# Nanobody design against a bacterial polymerase nucleotidyl transferase domain-containing protein

Target sequence: MHPSIERVRPDIEALCARLGVERLELFGSATGPGFDPARSDVDVVVELGRRTSDRFGAYFDLKDGLEQLLGRPVDLVIDDAVVNPYVRRAMDRQRVALYAA

Starting nanobody, numbered sequentially along the chain: QVQLQESGGGLVQAGGSLRLSCATSTHLPDNYAFAWFRQAPGKEREFVAVLLQSSGIIDYANSVKNRFTISRDNAKNTVYLQMNSLKPEDTAVYYCAAFREFGLGGGSSSSINWGQGTQVTVSS

Folding the sequences together gives this model.
Amino acid sequence: MHPSIERVRPDIEALCARLGVERLELFGSATGPGFDPARSDVDVVVELGRRTSDRFGAYFDLKDGLEQLLGRPVDLVIDDAVVNPYVRRAMDRQRVALYAA
Amino acid sequence: QVQLQESGGGLVQAGGSLRLSCATSTHLPDNYAFAWFRQAPGKEREFVAVLLQSSGIIDYANSVKNRFTISRDNAKNTVYLQMNSLKPEDTAVYYCAAFREFGLGGGSSSSINWGQGTQVTVSS
Repeated sequence: MHPSIERVRPDIEALCARLGVERLELFGSATGPGFDPARSDVDVVVELGRRTSDRFGAYFDLKDGLEQLLGRPVDLVIDDAVVNPYVRRAMDRQRVALYAA
Repeated sequence: QVQLQESGGGLVQAGGSLRLSCATSTHLPDNYAFAWFRQAPGKEREFVAVLLQSSGIIDYANSVKNRFTISRDNAKNTVYLQMNSLKPEDTAVYYCAAFREFGLGGGSSSSINWGQGTQVTVSS
């Protein structure tokens, strides 16, 4: 995990706890040596609680908070909303945990 | 860059109905999602409804469930918000939003395209 992401990990954990996130993970370029902290988007997958009745509201709040903390665009994916098998396969190839409730 | 233009706002009595329209400047592919947000005076902008094209998923904020319906007409490049049983607390500026759906592997689609907003006022 790139140091720029690790540096804000405690704040990411606090944000997730506040929003009721079950699990948050990095995937894509942010998990590997090719990550460019100045240019790369941060690919993140989230599992929101099933009892969250306003889960897309929580999605937008989480996306905004992560972008503020990381200072760059975040491509935030809700795990159970991905129906495209090619995207699913790419996401499942390698993940790095940021938060688990 | 896609441009969004809302219309259909206005003044309506409590219990009444309005239909908001959001015209997009171009046809948006099936990997785009549409949403409505609203902002009342002195409050933060809040989520209202979302439509994910690729999966057909539709979701609503609790405060509007069973009263509001989001829909789309592909032939007209238009997204709608049908608002029924309106309450004074629904008074707000309503914003249409469009964004590329959640990650397609290796690509970024994090930018949200916002409309200018349309005022909805519900009188008691």

All structures and binding outcomes here come from computer models of the complex, not from measurements.

## Trial 1: I57→V, S110→P, S111→A

This variant is predicted to bind more weakly than the starting nanobody, our first reference. Originally, CDR2 residue I57 rests against target F56 and A81. In CDR3, S110 lies against target P73 and hydrogen-bonds through its backbone to target K63, while S111 has no stable partner. Valine shortens a hydrophobic contact and proline removes a backbone NH, either of which could hurt, but the variant cannot be placed reliably on the target.

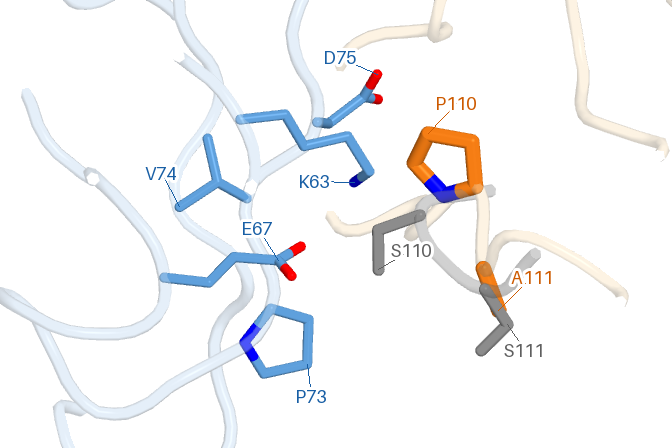
S110→P and S111→A near target K63, P73 and D75, with old side chains gray, new ones orange and target residues blue. Each close-up shows one of several predicted models, with close polar atoms joined by dashes; the text counts only contacts that most of the models share.

## Trial 2: L104→I, I112→V

Predicted binding is weaker. In the reference's CDR3, L104 contacts target V87 and I112 contacts target F60. Both replacements stay hydrophobic, so altered branching or shorter reach may be responsible, although the new contacts are uncertain.

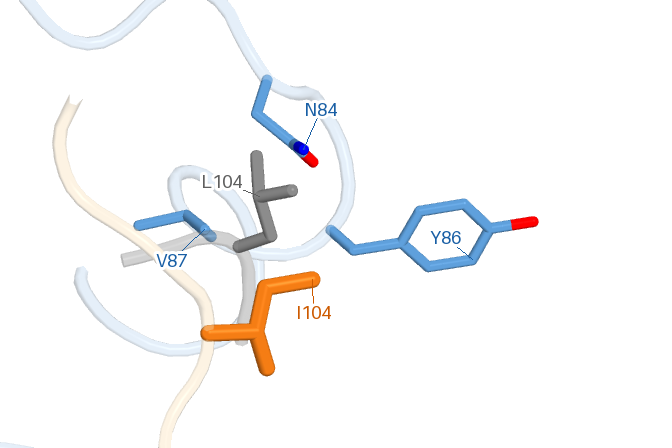
L104→I near target N84, Y86 and V87.

## Trial 3: L104→G, S110→R

The nanobody is again predicted to bind more weakly. Glycine removes the side chain that meets target V87, and arginine brings a bulky positive group near target K63, also positive. Without a dependable model of the complex, both explanations remain conjecture.

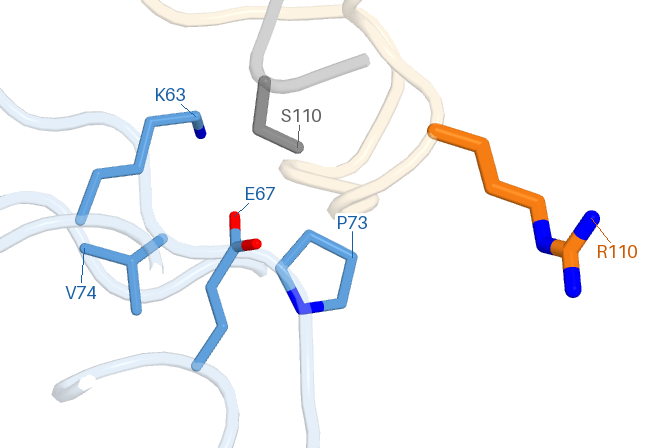
S110→R, overlaid on the reference pose, near target K63, E67 and P73.

## Trial 4: G105→M, G107→Y, S109→R

These CDR3 mutations weaken predicted binding. Neither glycine has a consistent partner in the reference, and S109 only grazes target D75. Arginine could in principle pair with that aspartate, but no clear binding arrangement emerges. The loop may need flexibility or lack room for larger residues.

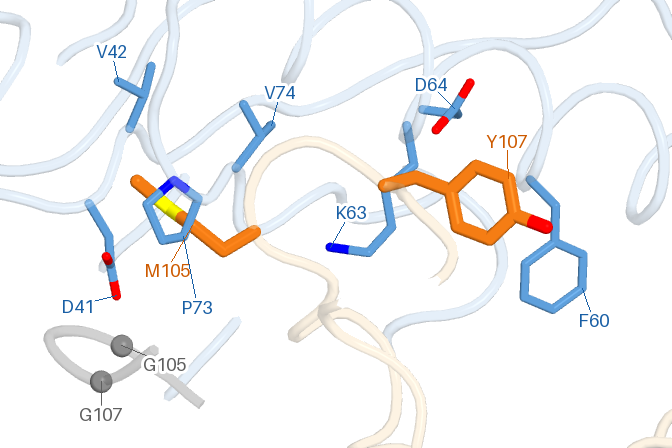
G107→Y and G105→M, overlaid on the reference pose, with target D41, F60, K63 and P73.

## Trial 5: S111→T, I112→L

The variant is predicted to bind more tightly and becomes the reference. L112 keeps isoleucine's contact with target F60, and T111, like the serine before it, has no lasting partner. Nearby, the backbone of binder S109 gains a hydrogen bond to target D41. Leucine may suit the aromatic ring better, or the pair may reposition the loop; their effects cannot be separated.

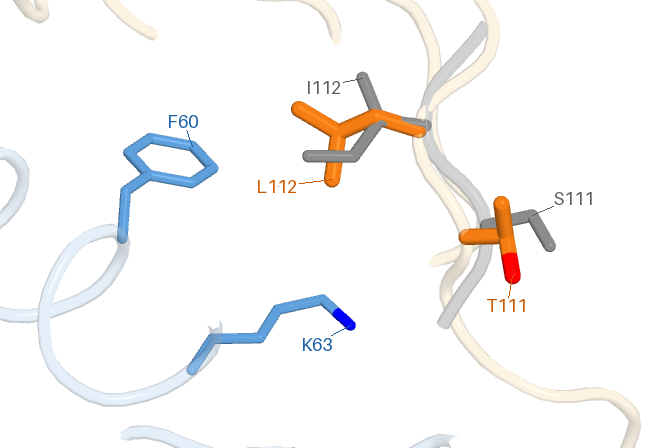
I112→L and S111→T with target F60 and K63.

## Trial 6: S54→R, S110→T

Here the prediction is much weaker binding. In the new reference, CDR2 residue S54 brushes target V83, and S110 lightly contacts target K63 and strand residues V74, D75 and L76. A large charged residue may fit poorly near a valine, but the variant's position is too uncertain to blame either mutation.

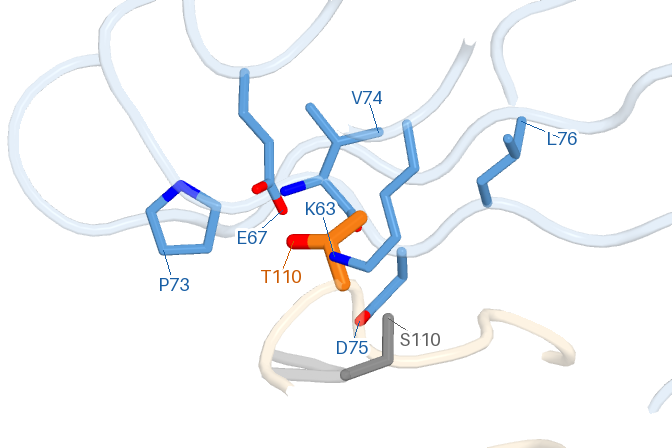
S110→T, overlaid on the reference pose, near target K63, V74, D75 and L76.

## Trial 7: N31→D, I57→T, S110→T

This combination is predicted to bind more weakly. N31, in CDR1, has no regular target contact. Threonine at 57 makes the contact with target F56 and A81 smaller and more polar, a possible cost. The models settle on no trustworthy complex, leaving the role of T110 open.

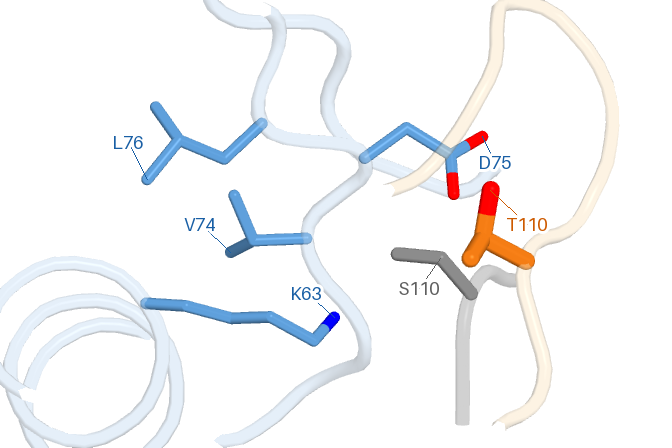
S110→T beside target K63, V74, D75 and L76.

## Trial 8: F102→I, L112→D

Much weaker binding is predicted. In the reference, CDR3 residue F102 sits against target V77 and V82, and L112 against target F60. Burying aspartate's charge against an aromatic face is a plausible penalty, though the new contacts are unresolved and I102 may also contribute.

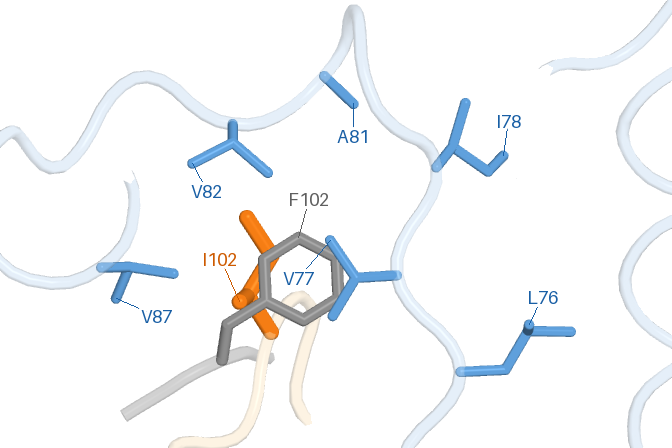
F102→I among target V77, I78, V82 and V87.

## Trial 9: F102→A, S108→G, S110→T

The nanobody is predicted to bind much more tightly and becomes the reference, carrying T111 and L112 along. Its pose shifts. A102 gives up phenylalanine's contacts with target V77 and V82, G108 loses serine's light contacts with target D41 and D75, and binder S109 loses its bond to D41.

In exchange, T110 engages closely where serine made only glancing contact. Its backbone and side chain both hydrogen-bond to target K63 and D75, and it also bonds to the backbone of target V74 and L76 and nestles against D75. Binder L104 now lies against target Y59 and forms a backbone-to-backbone hydrogen bond with target I78.

Threonine suits such a site because its hydroxyl can both donate and accept hydrogen bonds while its methyl adds packing. Yet S110→T also appears in trials 6 and 7, so it cannot take the credit alone. Perhaps the smaller residues at 102 and 108 let CDR3 settle along the target's strand.

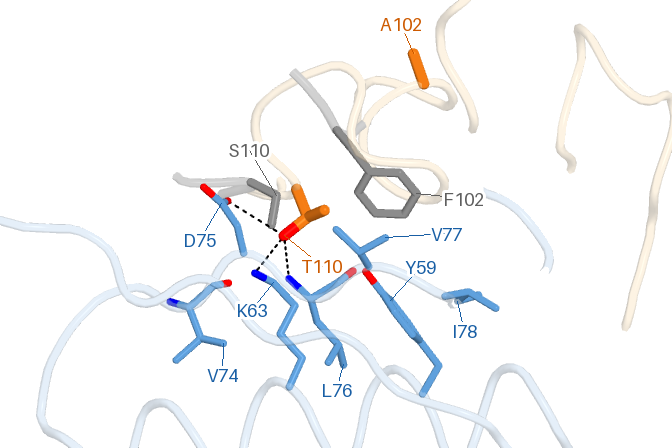
S110→T and F102→A with target Y59, K63 and the stretch from V74 to I78.

## Trial 10: I57→F, G105→P, S109→E

Predicted binding becomes much weaker. In the reference, I57 skims target F56, G105 lies loosely by target V77, A81, V82 and V87, and S109 hydrogen-bonds to target D75. Glutamate could repel that aspartate and proline could distort the loop, but no reliable structure confirms either idea.

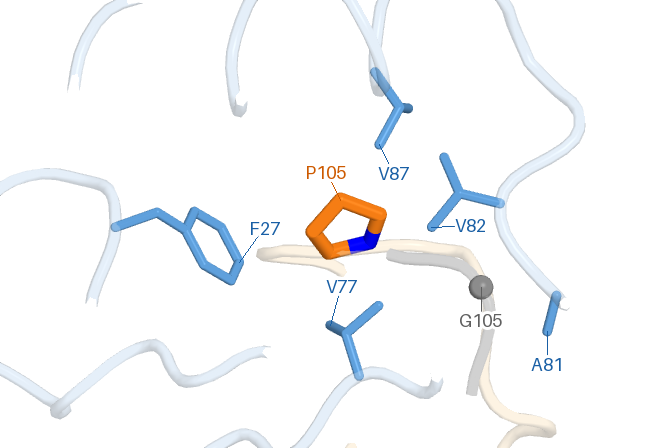
G105→P, overlaid on the reference pose, near target V77, A81, V82 and V87.

## Trial 11: L52→T, I57→L, G105→W

This variant is predicted to bind much more weakly. In CDR2, T52 loses leucine's contact with target F56, although L57 and, from CDR3, L104 now press against that ring. W105 lies against target A81, which glycine only brushed. Meanwhile, binder T110 loses hydrogen bonds to target D75 and the L76 backbone, and binder L112 loses its contact with target K63. The added hydrophobic contacts apparently do not repay these losses.

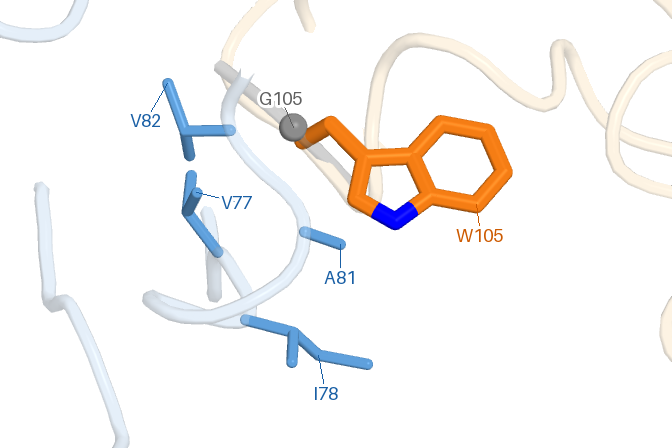
G105→W near target V77, I78, A81 and V82.

## Trial 12: L104→M, S109→D, T110→H

The models predict much weaker binding. Methionine replaces the leucine against target Y59, aspartate puts a like charge near target D75, and histidine is probably too bulky to reproduce threonine's hydrogen bonds. Which matters most is unclear, since the variant finds no convincing placement.

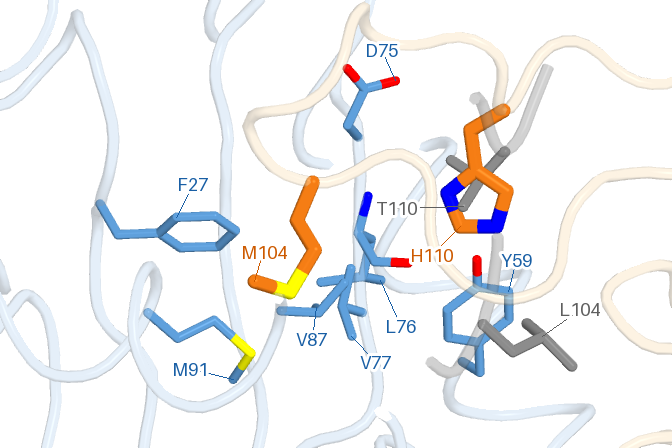
T110→H and L104→M with target Y59, D75, L76 and V87.

## Trial 13: I57→M, G103→F, S109→N

Once more, the nanobody is predicted to bind much more weakly. Methionine alters only a marginal contact with target F56. G103 passes near target L76 and V77, where a ring may crowd CDR3, and asparagine may not preserve serine's bond to target D75. The new contacts cannot be established.

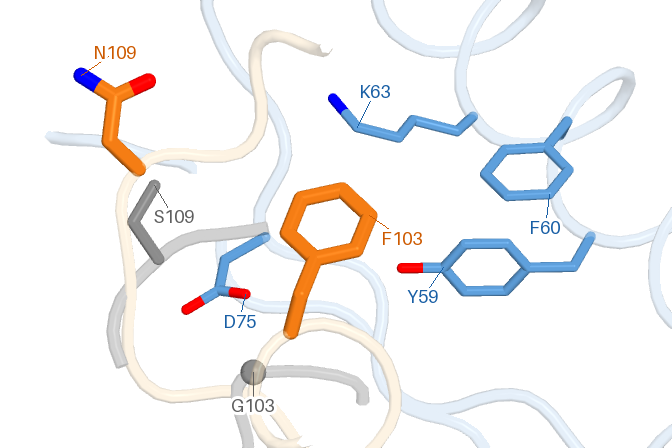
G103→F and S109→N with target Y59, F60, K63 and D75.

## Trial 14: D59→K, T110→L, T111→S

Binding is predicted to be much weaker. Lysine reverses the charge of CDR2 residue D59, which rests on target F56, while T111 has only faint contacts with target K63 and D75. Leucine at 110 lacks the hydroxyl that bonds to those two residues, a likely cost, though the modeled complex is unreliable.

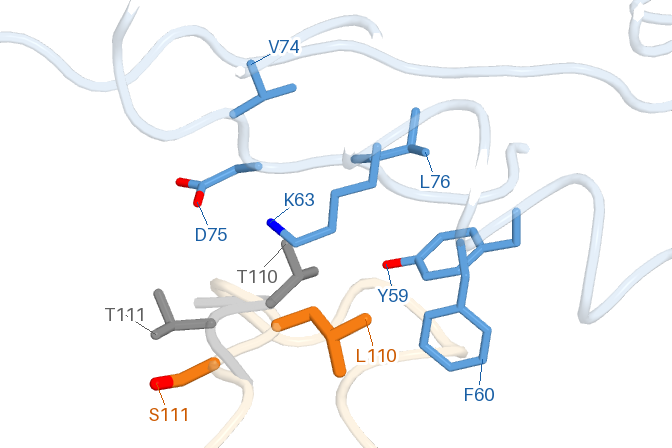
T110→L and T111→S near target K63, V74, D75 and L76.

## Trial 15: D30→S, T111→Y, L112→P

These mutations give much weaker predicted binding. D30, in CDR1, has no persistent partner, whereas L112 contacts target F60 and K63. Proline could disrupt that packing, and tyrosine adds bulk next to binder T110. Where this variant sits remains uncertain.

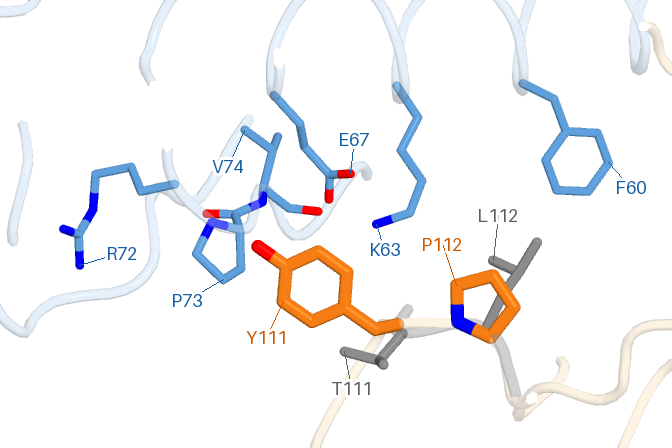
L112→P and T111→Y, overlaid on the reference pose, near target F60, K63 and P73.

## Trial 16: L52→I, F99→I

The pair is predicted to bind much more weakly. In the reference, L52 meets target F56 and CDR3 residue F99 meets target F60. No well-defined complex results, suggesting that at least one site needs a particular shape as well as hydrophobicity.

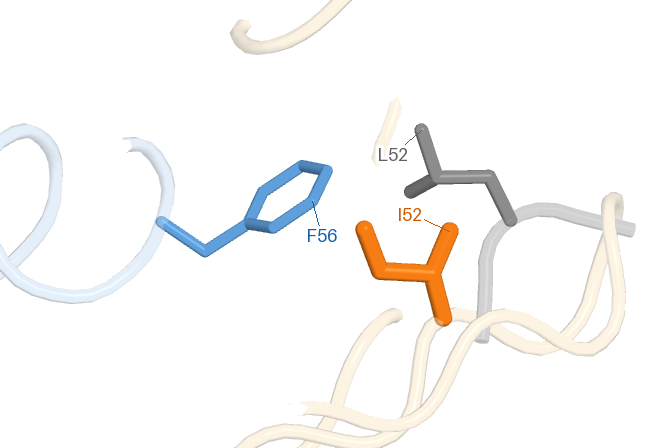
L52→I beside target F56.

## The final design

The best design comes from trial 9 and carries F102→A, S108→G, S110→T, S111→T and I112→L. It is predicted to bind much more tightly than the start, with moderate confidence in the modeled interface.

Final sequence: QVQLQESGGGLVQAGGSLRLSCATSTHLPDNYAFAWFRQAPGKEREFVAVLLQSSGIIDYANSVKNRFTISRDNAKNTVYLQMNSLKPEDTAVYYCAAFREAGLGGGGSTTLNWGQGTQVTVSS

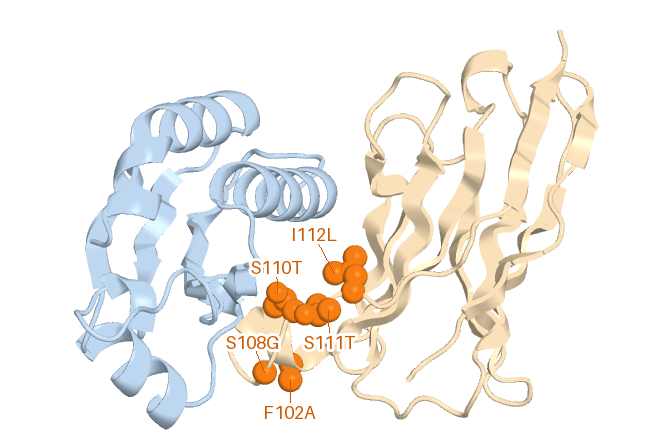
The final complex, with the target pale blue, the binder pale orange and side chains that differ from the start as orange spheres.

## What this target wants from a binder

The predictions favor mostly hydrophobic cover for the target's helical aromatic residues. Target F56 meets binder V50, L52, D59 and framework F47. Target F60 meets binder F99, L112 and framework F37 and F47, while target Y59 meets binder L104.

Along the target's strand, they favor small hydroxyl side chains and backbone pairing. Binder S109 bonds to target D75, binder T110 to target K63 and V74 through L76, and the backbone of binder L104 to target I78. Small residues at binder positions 102, 103, 105 and 108 may give CDR3 room to make these bonds.

The predictions argue against bulk or proline at these CDR3 glycines, acidic residues at binder 109 or 112, larger replacements for T110, and reshaping the side chains that cover target F56 and F60. Because every trial combines mutations, the guidance for any single position remains an inference.